Side-chain substitutions in an antibody against a Streptomyces ABM domain protein

The surface covered by this antibody Fv, on an ABM domain-containing protein from Streptomyces, is mostly helical and rich in glutamate, with histidines and small nonpolar residues among the acids. All structures and outcomes here come from computational prediction, and none has been measured.

Target sequence: MSQMALCVRFTLRDGAGEEFDELVQEAVAAVLEHEPDTLVYACSEVEGAPNQRVFFELYADRAAFDEHGRQPHVRHFLSESKKYAEKTEIDHLRPYAGKFPSPPA

Starting antibody: VH: QVQLVQSGAEVKKPGSSVKVSCKASGYTETVKRIHWVRQAPGQGLEWMGIIWFSDGYTYYNQRFKGRVTITADESTSTAYMELSSLRSEDTAVYYCARHSSKVLGLDYWGQGTLVTVSS VL: DIVMTQTPLSLSVTPGQPASISCRSSQSLLLIFRFNRLHWYLQKPGQSPQLLIYKISNRASGVPDRFSGSGSGTDFTLKISRVEAEDVGVYYCMQRVGLKLTFGQGTKLEIK

This is the structural model for those sequences.
Amino acid sequence: MSQMALCVRFTLRDGAGEEFDELVQEAVAAVLEHEPDTLVYACSEVEGAPNQRVFFELYADRAAFDEHGRQPHVRHFLSESKKYAEKTEIDHLRPYAGKFPSPPA
Amino acid sequence: QVQLVQSGAEVKKPGSSVKVSCKASGYTETVKRIHWVRQAPGQGLEWMGIIWFSDGYTYYNQRFKGRVTITADESTSTAYMELSSLRSEDTAVYYCARHSSKVLGLDYWGQGTLVTVSS
Amino acid sequence: DIVMTQTPLSLSVTPGQPASISCRSSQSLLLIFRFNRLHWYLQKPGQSPQLLIYKISNRASGVPDRFSGSGSGTDFTLKISRVEAEDVGVYYCMQRVGLKLTFGQGTKLEIK
């Protein structure tokens, strides 16, 4: 089975960063609890670009990605985040090499 | 200022259900998120769950999953908490509290609703 | 699940003297999320809880400057520089991680 990855760039409306980041942290908490096959869900600020956020997402396979998309917390995030993000850009990635952190203790 | 006004005290028998209301009043501003927290007599605070008014999205403390249902009516700015299959240990004061975007936590609390479960 | 442990559970203080309440999280809040979501609440006798300190060290509106909060990692402290009679009640720390709220067991403050 092939892993799937995404790189997602959000361009935020002026002044929307704190509220967007709150939604992100709520979504991440739910991903941690409910999505064992979402292997990486890393949300980052972009240095030098205060109105951008970049997510790197790694899924065990296509089924894991599809299951992520069916989660209520994901649908909630997508619906509410539209209030704060003016642009969303997605790169679909095929991983070919990498090193990943060990699971937390 | 936001005021959260809860429904009055209730006495219930074991095995029944209770539904507590929480209305935001005194403002034109729409309340976006409400938490429910309970406090048994002489005990600490126990979080029960949260609701978003916009889409009805809820998230529950696992200790109550299956017995608690939180709902909201955005048009009346009112949230509801229903607890089923009541037991004597569910005797508590039930609070609603507003989530604040500034605080990133609870800022305003309702007056509390005493629910007594006894035979 | 994260557990919040307060010490002491009870505190008796002579008016005008300082008081200090500790709160320990079973996990570091910074390791899971960037934002510090540790808050302090006061429940005066017969009242609903009220926000005292938010995000570790910010005083809520109307809270006197004799109240201060500090801490990082797993260890947090609420201090009252000079206790007054109106400060009696139960103090709770509360941690918010995403959607979940976890309260400490509470610290009862009394005047001796």

Numbering is sequential along each chain. Antibody residues carry HC (heavy chain) or LC (light chain), and residues without a prefix belong to the target. Each step alters the parent sequence, the best design so far, and is compared with it.

The first step combines HC R33Y and LC R37E. HC R33, in CDR-H1, forms salt bridges with E22 and E26, while LC R37, in CDR-L1, grazes E22 and Q25. The variant scores below the parent and is dropped. It has no reliable bound structure, but removing positive charges and adding a carboxylate probably suits this acidic helix poorly.

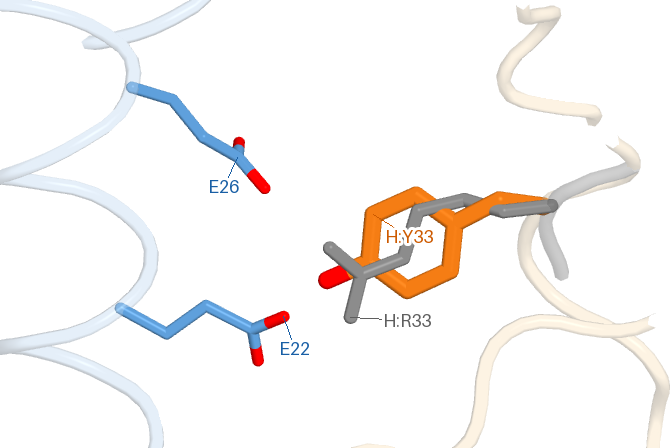
HC R33Y near E22 and E26, with the old side chain in gray, the new one in orange and target residues in blue. Here and below, any dashes link polar atoms that lie close in one sampled model; the text goes by what most predictions agree on, which may be fewer bonds.

Next come HC Y57Q, HC L104H, LC R96K and LC K100R. HC Y57 lies against P72, H73 and H76, and HC L104 against E22. In CDR-L3, LC R96 pairs with E22 and E26, and LC K100 just reaches E33. Predicted binding is much weaker, so the parent stays. The variant cannot be placed with confidence, and no single substitution can be blamed.

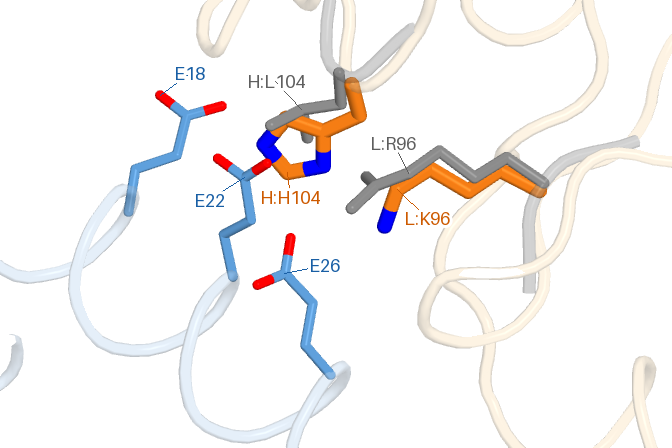
LC R96K and HC L104H near E18, E22 and E26, with the variant overlaid on the parent's pose.

LC R96T is then paired with LC K100R, replacing the arginine that bridges E22 and E26 and the lysine that skims E33. The modelled interface improves, and this becomes the parent sequence. LC R100 forms a salt bridge with E33, and LC T96 a backbone hydrogen bond with Q25. LC R37 also engages Q25, although LC F35 loses its packing on D21 and Q25, and LC K55 its salt bridge with E18. Arginine's longer reach toward E33 may help, as may less crowding around LC R37.

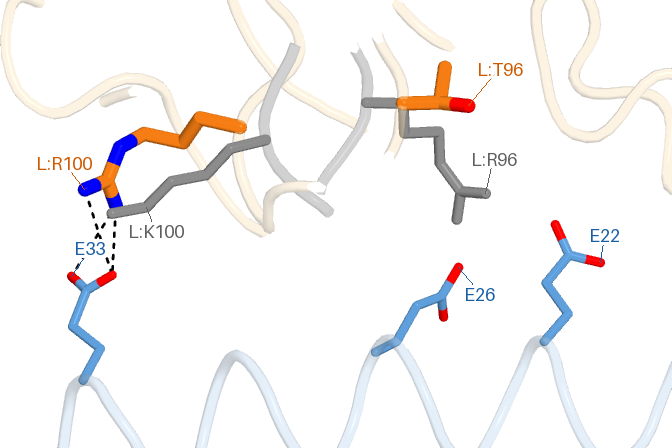
LC R96T and LC K100R with E22, E26 and E33.

HC L104G removes the CDR-H3 side chain that rests against E22. The variant is predicted to bind more tightly and is carried forward. Glycine hardly contacts E22, but LC R37 now packs against that glutamate and forms a salt bridge with it. The leucine apparently took up space better used by a charged partner.

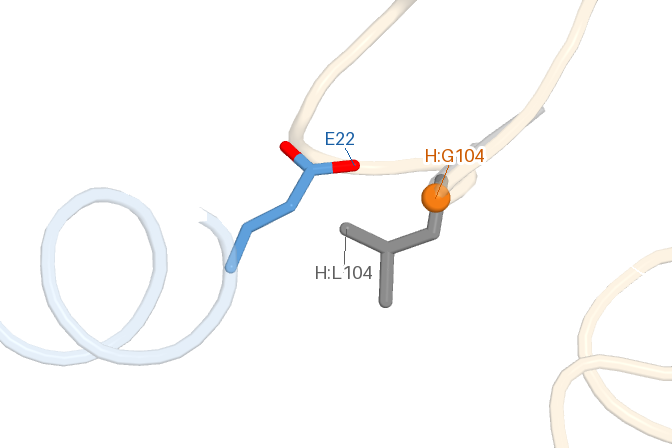
HC L104G beside E22.

LC T96R returns arginine to the position where threonine makes a backbone hydrogen bond with Q25. The modelled interface deteriorates sharply, and the parent is retained. No dependable pose emerges. With LC R37 now paired with E22, a second arginine may crowd and repel it.

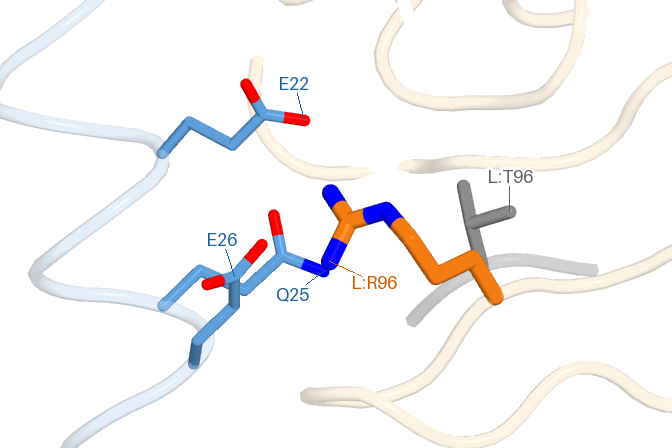
LC T96R near E22, Q25 and E26, with the variant overlaid on the parent's pose.

The next step combines LC T96R with HC S101V, LC R37N and LC L99F. In the parent, LC T96 bonds to Q25, HC S101 hydrogen-bonds to E19 and E22, LC R37 engages E22 and Q25, and LC L99 lies against A30 and E33. Predicted binding is stronger, and all four substitutions enter the parent sequence. LC R96 again bridges E22 and E26, while LC N37 keeps a hydrogen bond to Q25 and gives up E22. HC V101 packs along E18, E19 and E22, and LC F99 against E26. The contributions cannot be separated, but a short, neutral residue at LC 37 plausibly makes room for the arginine at LC 96.

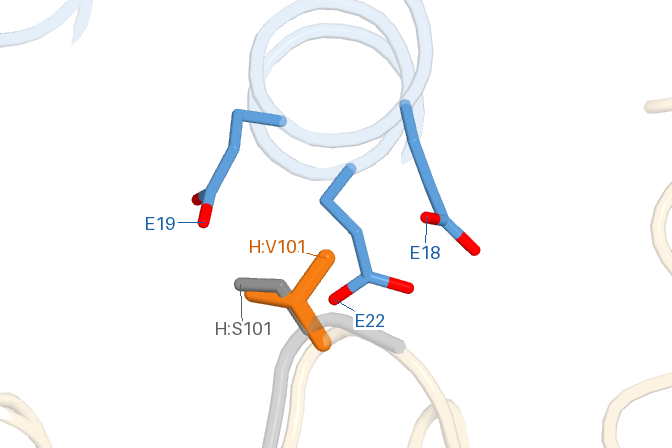
HC S101V with E18, E19 and E22.

In CDR-L1, LC F33M and LC F35Y replace one ring that touches V28 and another that covers D21 and Q25. Predicted binding is about the same, and the parent stands. LC M33 settles against Q25, which LC Y35 only brushes, and LC I32 gains contact with A29 and L32 of the target. The loop seems to trade one packing arrangement for another of similar value.

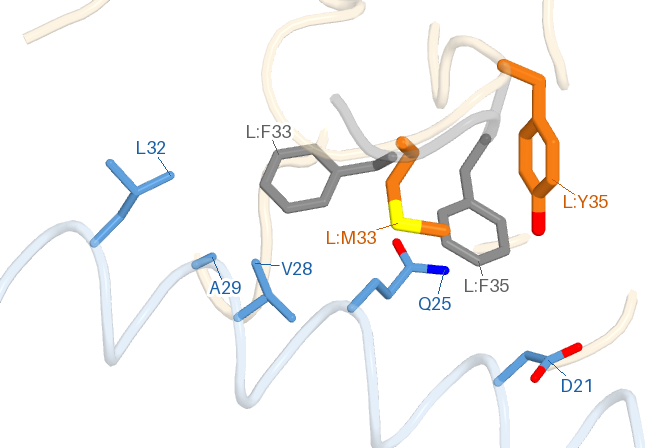
LC F33M and LC F35Y with D21, Q25, V28, A29 and L32.

LC R96K changes the cation that pairs with E22 and E26. The variant scores level with the parent and is not adopted. Lysine keeps these salt bridges; elsewhere HC R33 gains one with E19, and LC N37 loses its bond to Q25. In this setting, positive charge appears to matter more than the group that carries it.

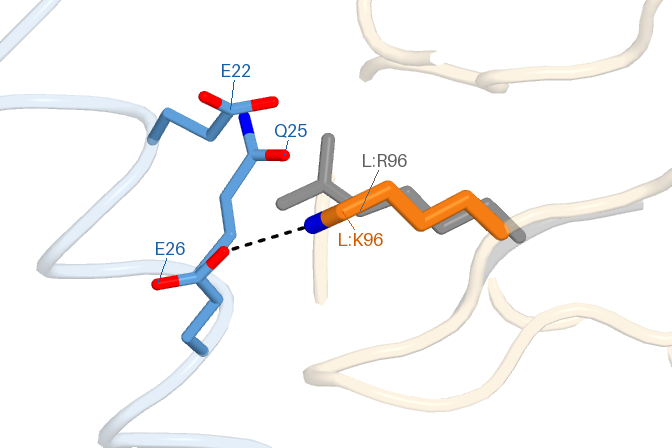
LC R96K with E22, Q25 and E26.

HC D55K, HC Y59V, LC F35Y and LC R100K arrive together. In CDR-H2, HC D55 hydrogen-bonds to H76 close to the like-charged E80, and HC Y59 bonds to E33 and H34. LC F35 covers D21 and Q25, and LC R100 pairs with E33. There is little change in predicted binding, and the parent is kept. HC K55 bonds to S79, LC Y35 bonds to Q25 and LC K100 retains E33, but HC V59 makes no lasting contact. Relief of repulsion near E80 and extra CDR-L1 packing may offset the loss of HC Y59.

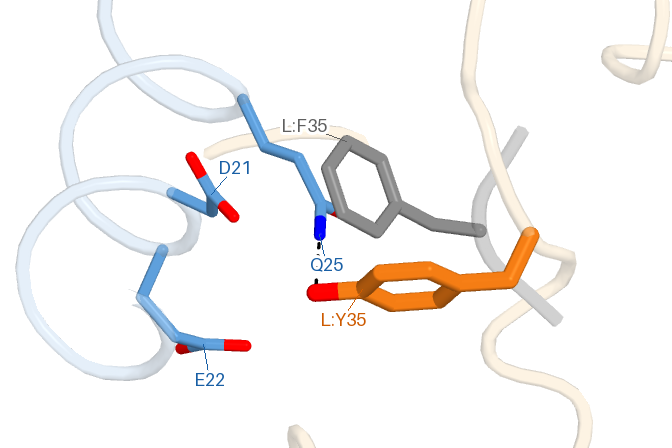
LC F35Y with D21, E22 and Q25.

LC R34K and LC V97W alter an arginine paired with the strand residue E45 and a valine that scarcely reaches A29. The modelled interface is neither better nor worse, so neither substitution is kept. The lysine loses the salt bridge, while the tryptophan lies against A29 and L32. Added nonpolar contact may compensate for the lost ion pair.

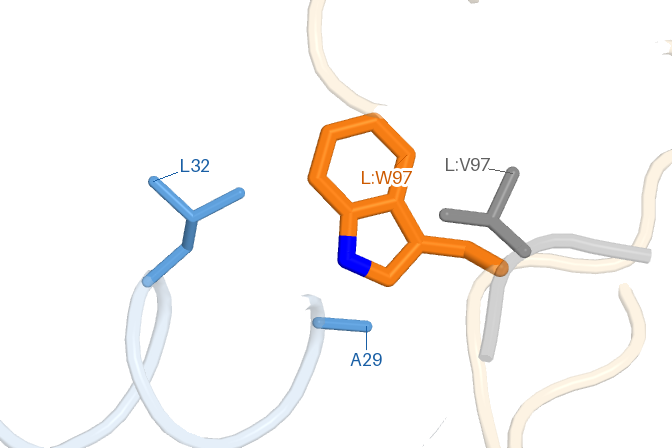
LC V97W with A29 and L32.

Another step joins HC H99K to LC G98L. HC H99, in CDR-H3, hydrogen-bonds to E22, and LC G98, in CDR-L3, lightly touches Q25, E26 and A29. The pair is predicted to diminish binding greatly and is discarded. HC K99 forms a salt bridge with E22, but HC R33 loses its own, and LC L98 presses against A29. The lysine may merely displace an existing partner, or the leucine may be too bulky so near the helix.

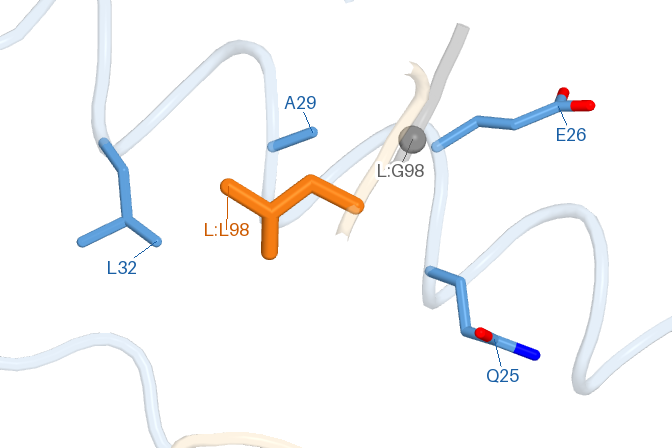
LC G98L with Q25, E26, A29 and L32.

LC R96T, now made alone, removes the arginine bridging E22 and E26. This variant is predicted to bind more weakly, and arginine stays. Threonine has no stable contact, and LC N37 loses its bond to Q25, although LC G98 gains a backbone bond there. The same substitution was part of an improvement when LC 37 was arginine. With asparagine there, it probably leaves the light chain without a cation for these glutamates.

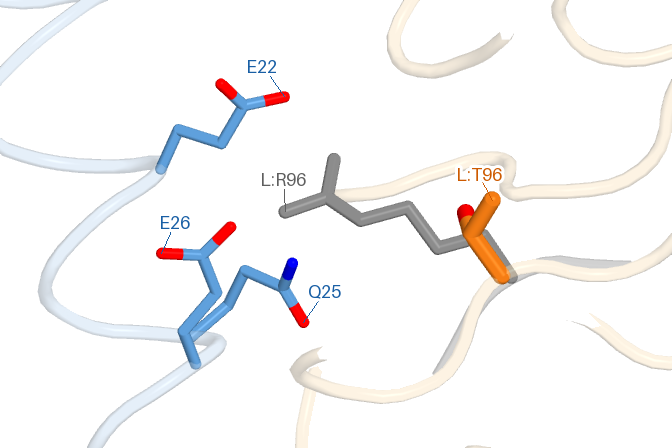
LC R96T with E22, Q25 and E26.

HC V101Y enlarges the side chain lying along E18, E19 and E22. Predicted binding is essentially unchanged, and valine remains. Tyrosine covers the same glutamates, which suggests that the position has room for a ring but gains little from it.

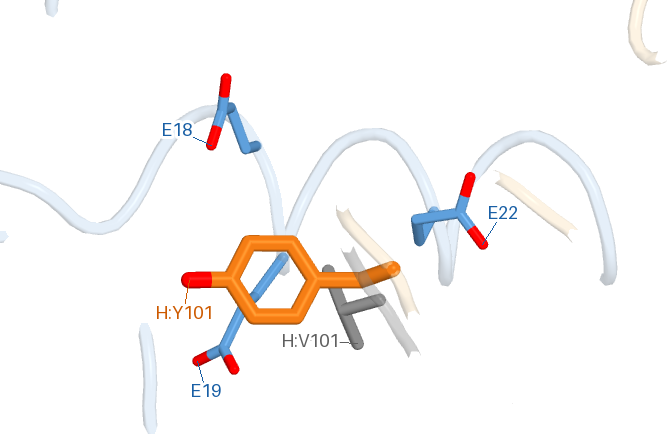
HC V101Y with E18, E19 and E22.

HC W52F, HC G104S, LC I32L and LC F99A make up the following step. HC W52 rests on H76 and E80, HC G104 grazes E22, LC I32 has no persistent contact, and LC F99 lies against E26. The variant scores on a par with the parent and is set aside. HC F52 keeps only H76 and LC A99 nearly loses E26, whereas HC S104 hydrogen-bonds to E22 and LC L32 meets A29. Gains and losses may cancel.

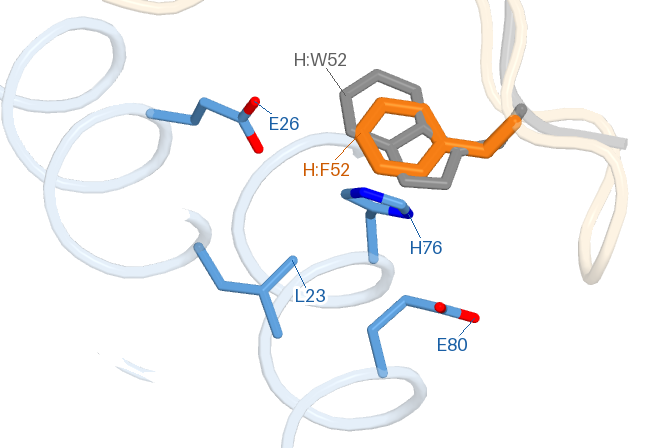
HC W52F with L23, E26, H76 and E80.

LC I32M changes a CDR-L1 residue that has no consistent partner on the target. Predicted binding holds steady, and the parent is unchanged. Methionine reaches the target's L32 and LC F33 gains contact with Q25, but extra packing here seems to add little.

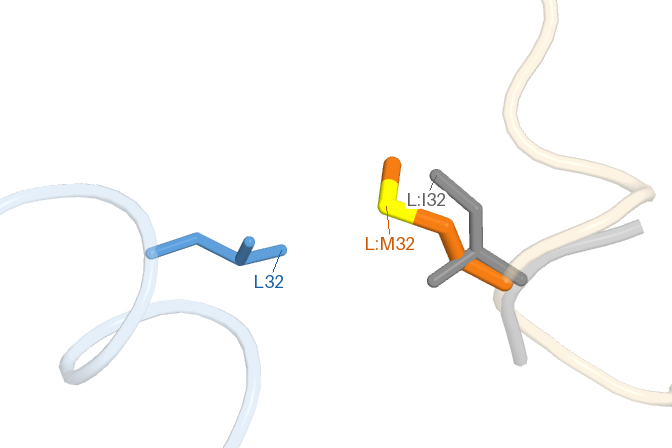
LC I32M beside the target's L32.

LC G98R puts a long, charged side chain where glycine skims Q25, E26 and A29. The variant scores far below the parent and is rejected. The arginine only brushes the nonpolar A29 and L32. Although LC R96 gains a backbone bond to Q25, LC R100 loses E33, LC F99 loses E26 and HC W52 loses E80. Bulk at LC 98 probably shifts the antibody on the helix, which would also fit the variant carrying leucine there.

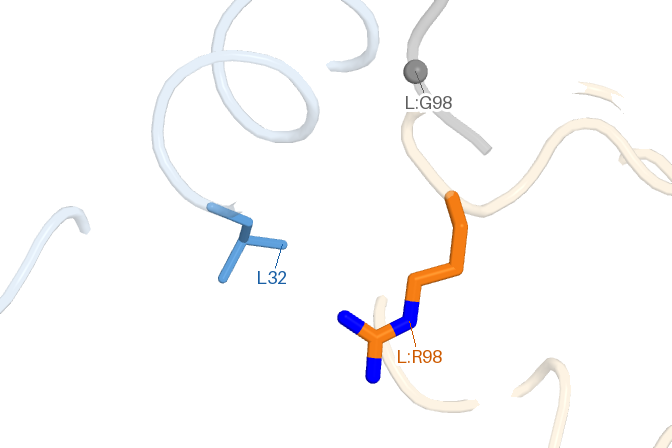
LC G98R near the target's L32, with the parent overlaid on the variant's pose.

The best design of the series is the parent sequence established in the sixth step. It differs from the start by HC S101V, HC L104G, LC R37N, LC L99F and LC K100R, scores far above it, and has a confidently predicted interface.

Final antibody: VH: QVQLVQSGAEVKKPGSSVKVSCKASGYTETVKRIHWVRQAPGQGLEWMGIIWFSDGYTYYNQRFKGRVTITADESTSTAYMELSSLRSEDTAVYYCARHSVKVGGLDYWGQGTLVTVSS VL: DIVMTQTPLSLSVTPGQPASISCRSSQSLLLIFRFNNLHWYLQKPGQSPQLLIYKISNRASGVPDRFSGSGSGTDFTLKISRVEAEDVGVYYCMQRVGFRLTFGQGTKLEIK

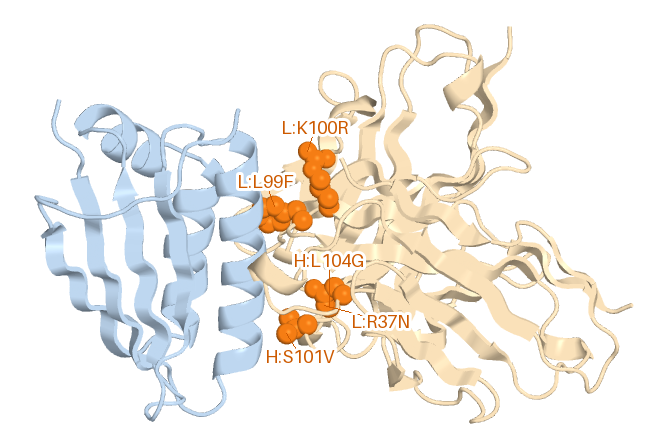
The whole final complex, with the target in pale blue, the antibody in pale orange and side chains that differ from the start as orange spheres.

The predictions favor a binder that meets this target's glutamates with well-spaced positive charges. HC R33 and LC R96 pair with E22 and E26, supported by a hydrogen bond from HC H99, and lysine serves about as well at LC 96. LC R100 pairs with E33, and LC R34 with E45. Aromatic side chains supply much of the surrounding packing: HC W52 and HC Y57 around H76, HC Y59 at H34, LC F99 at E26, and LC F33 and LC F35 along D21, Q25 and V28. A small residue is preferred at HC 104, while HC 101 accepts valine or tyrosine and LC 32 tolerates several nonpolar side chains.

The same predictions argue against a bulky replacement for LC G98, against arginine at both LC 37 and LC 96, and against leaving both of those positions without a cation. Positive charge appears useful where it has room to reach a carboxylate without displacing another partner.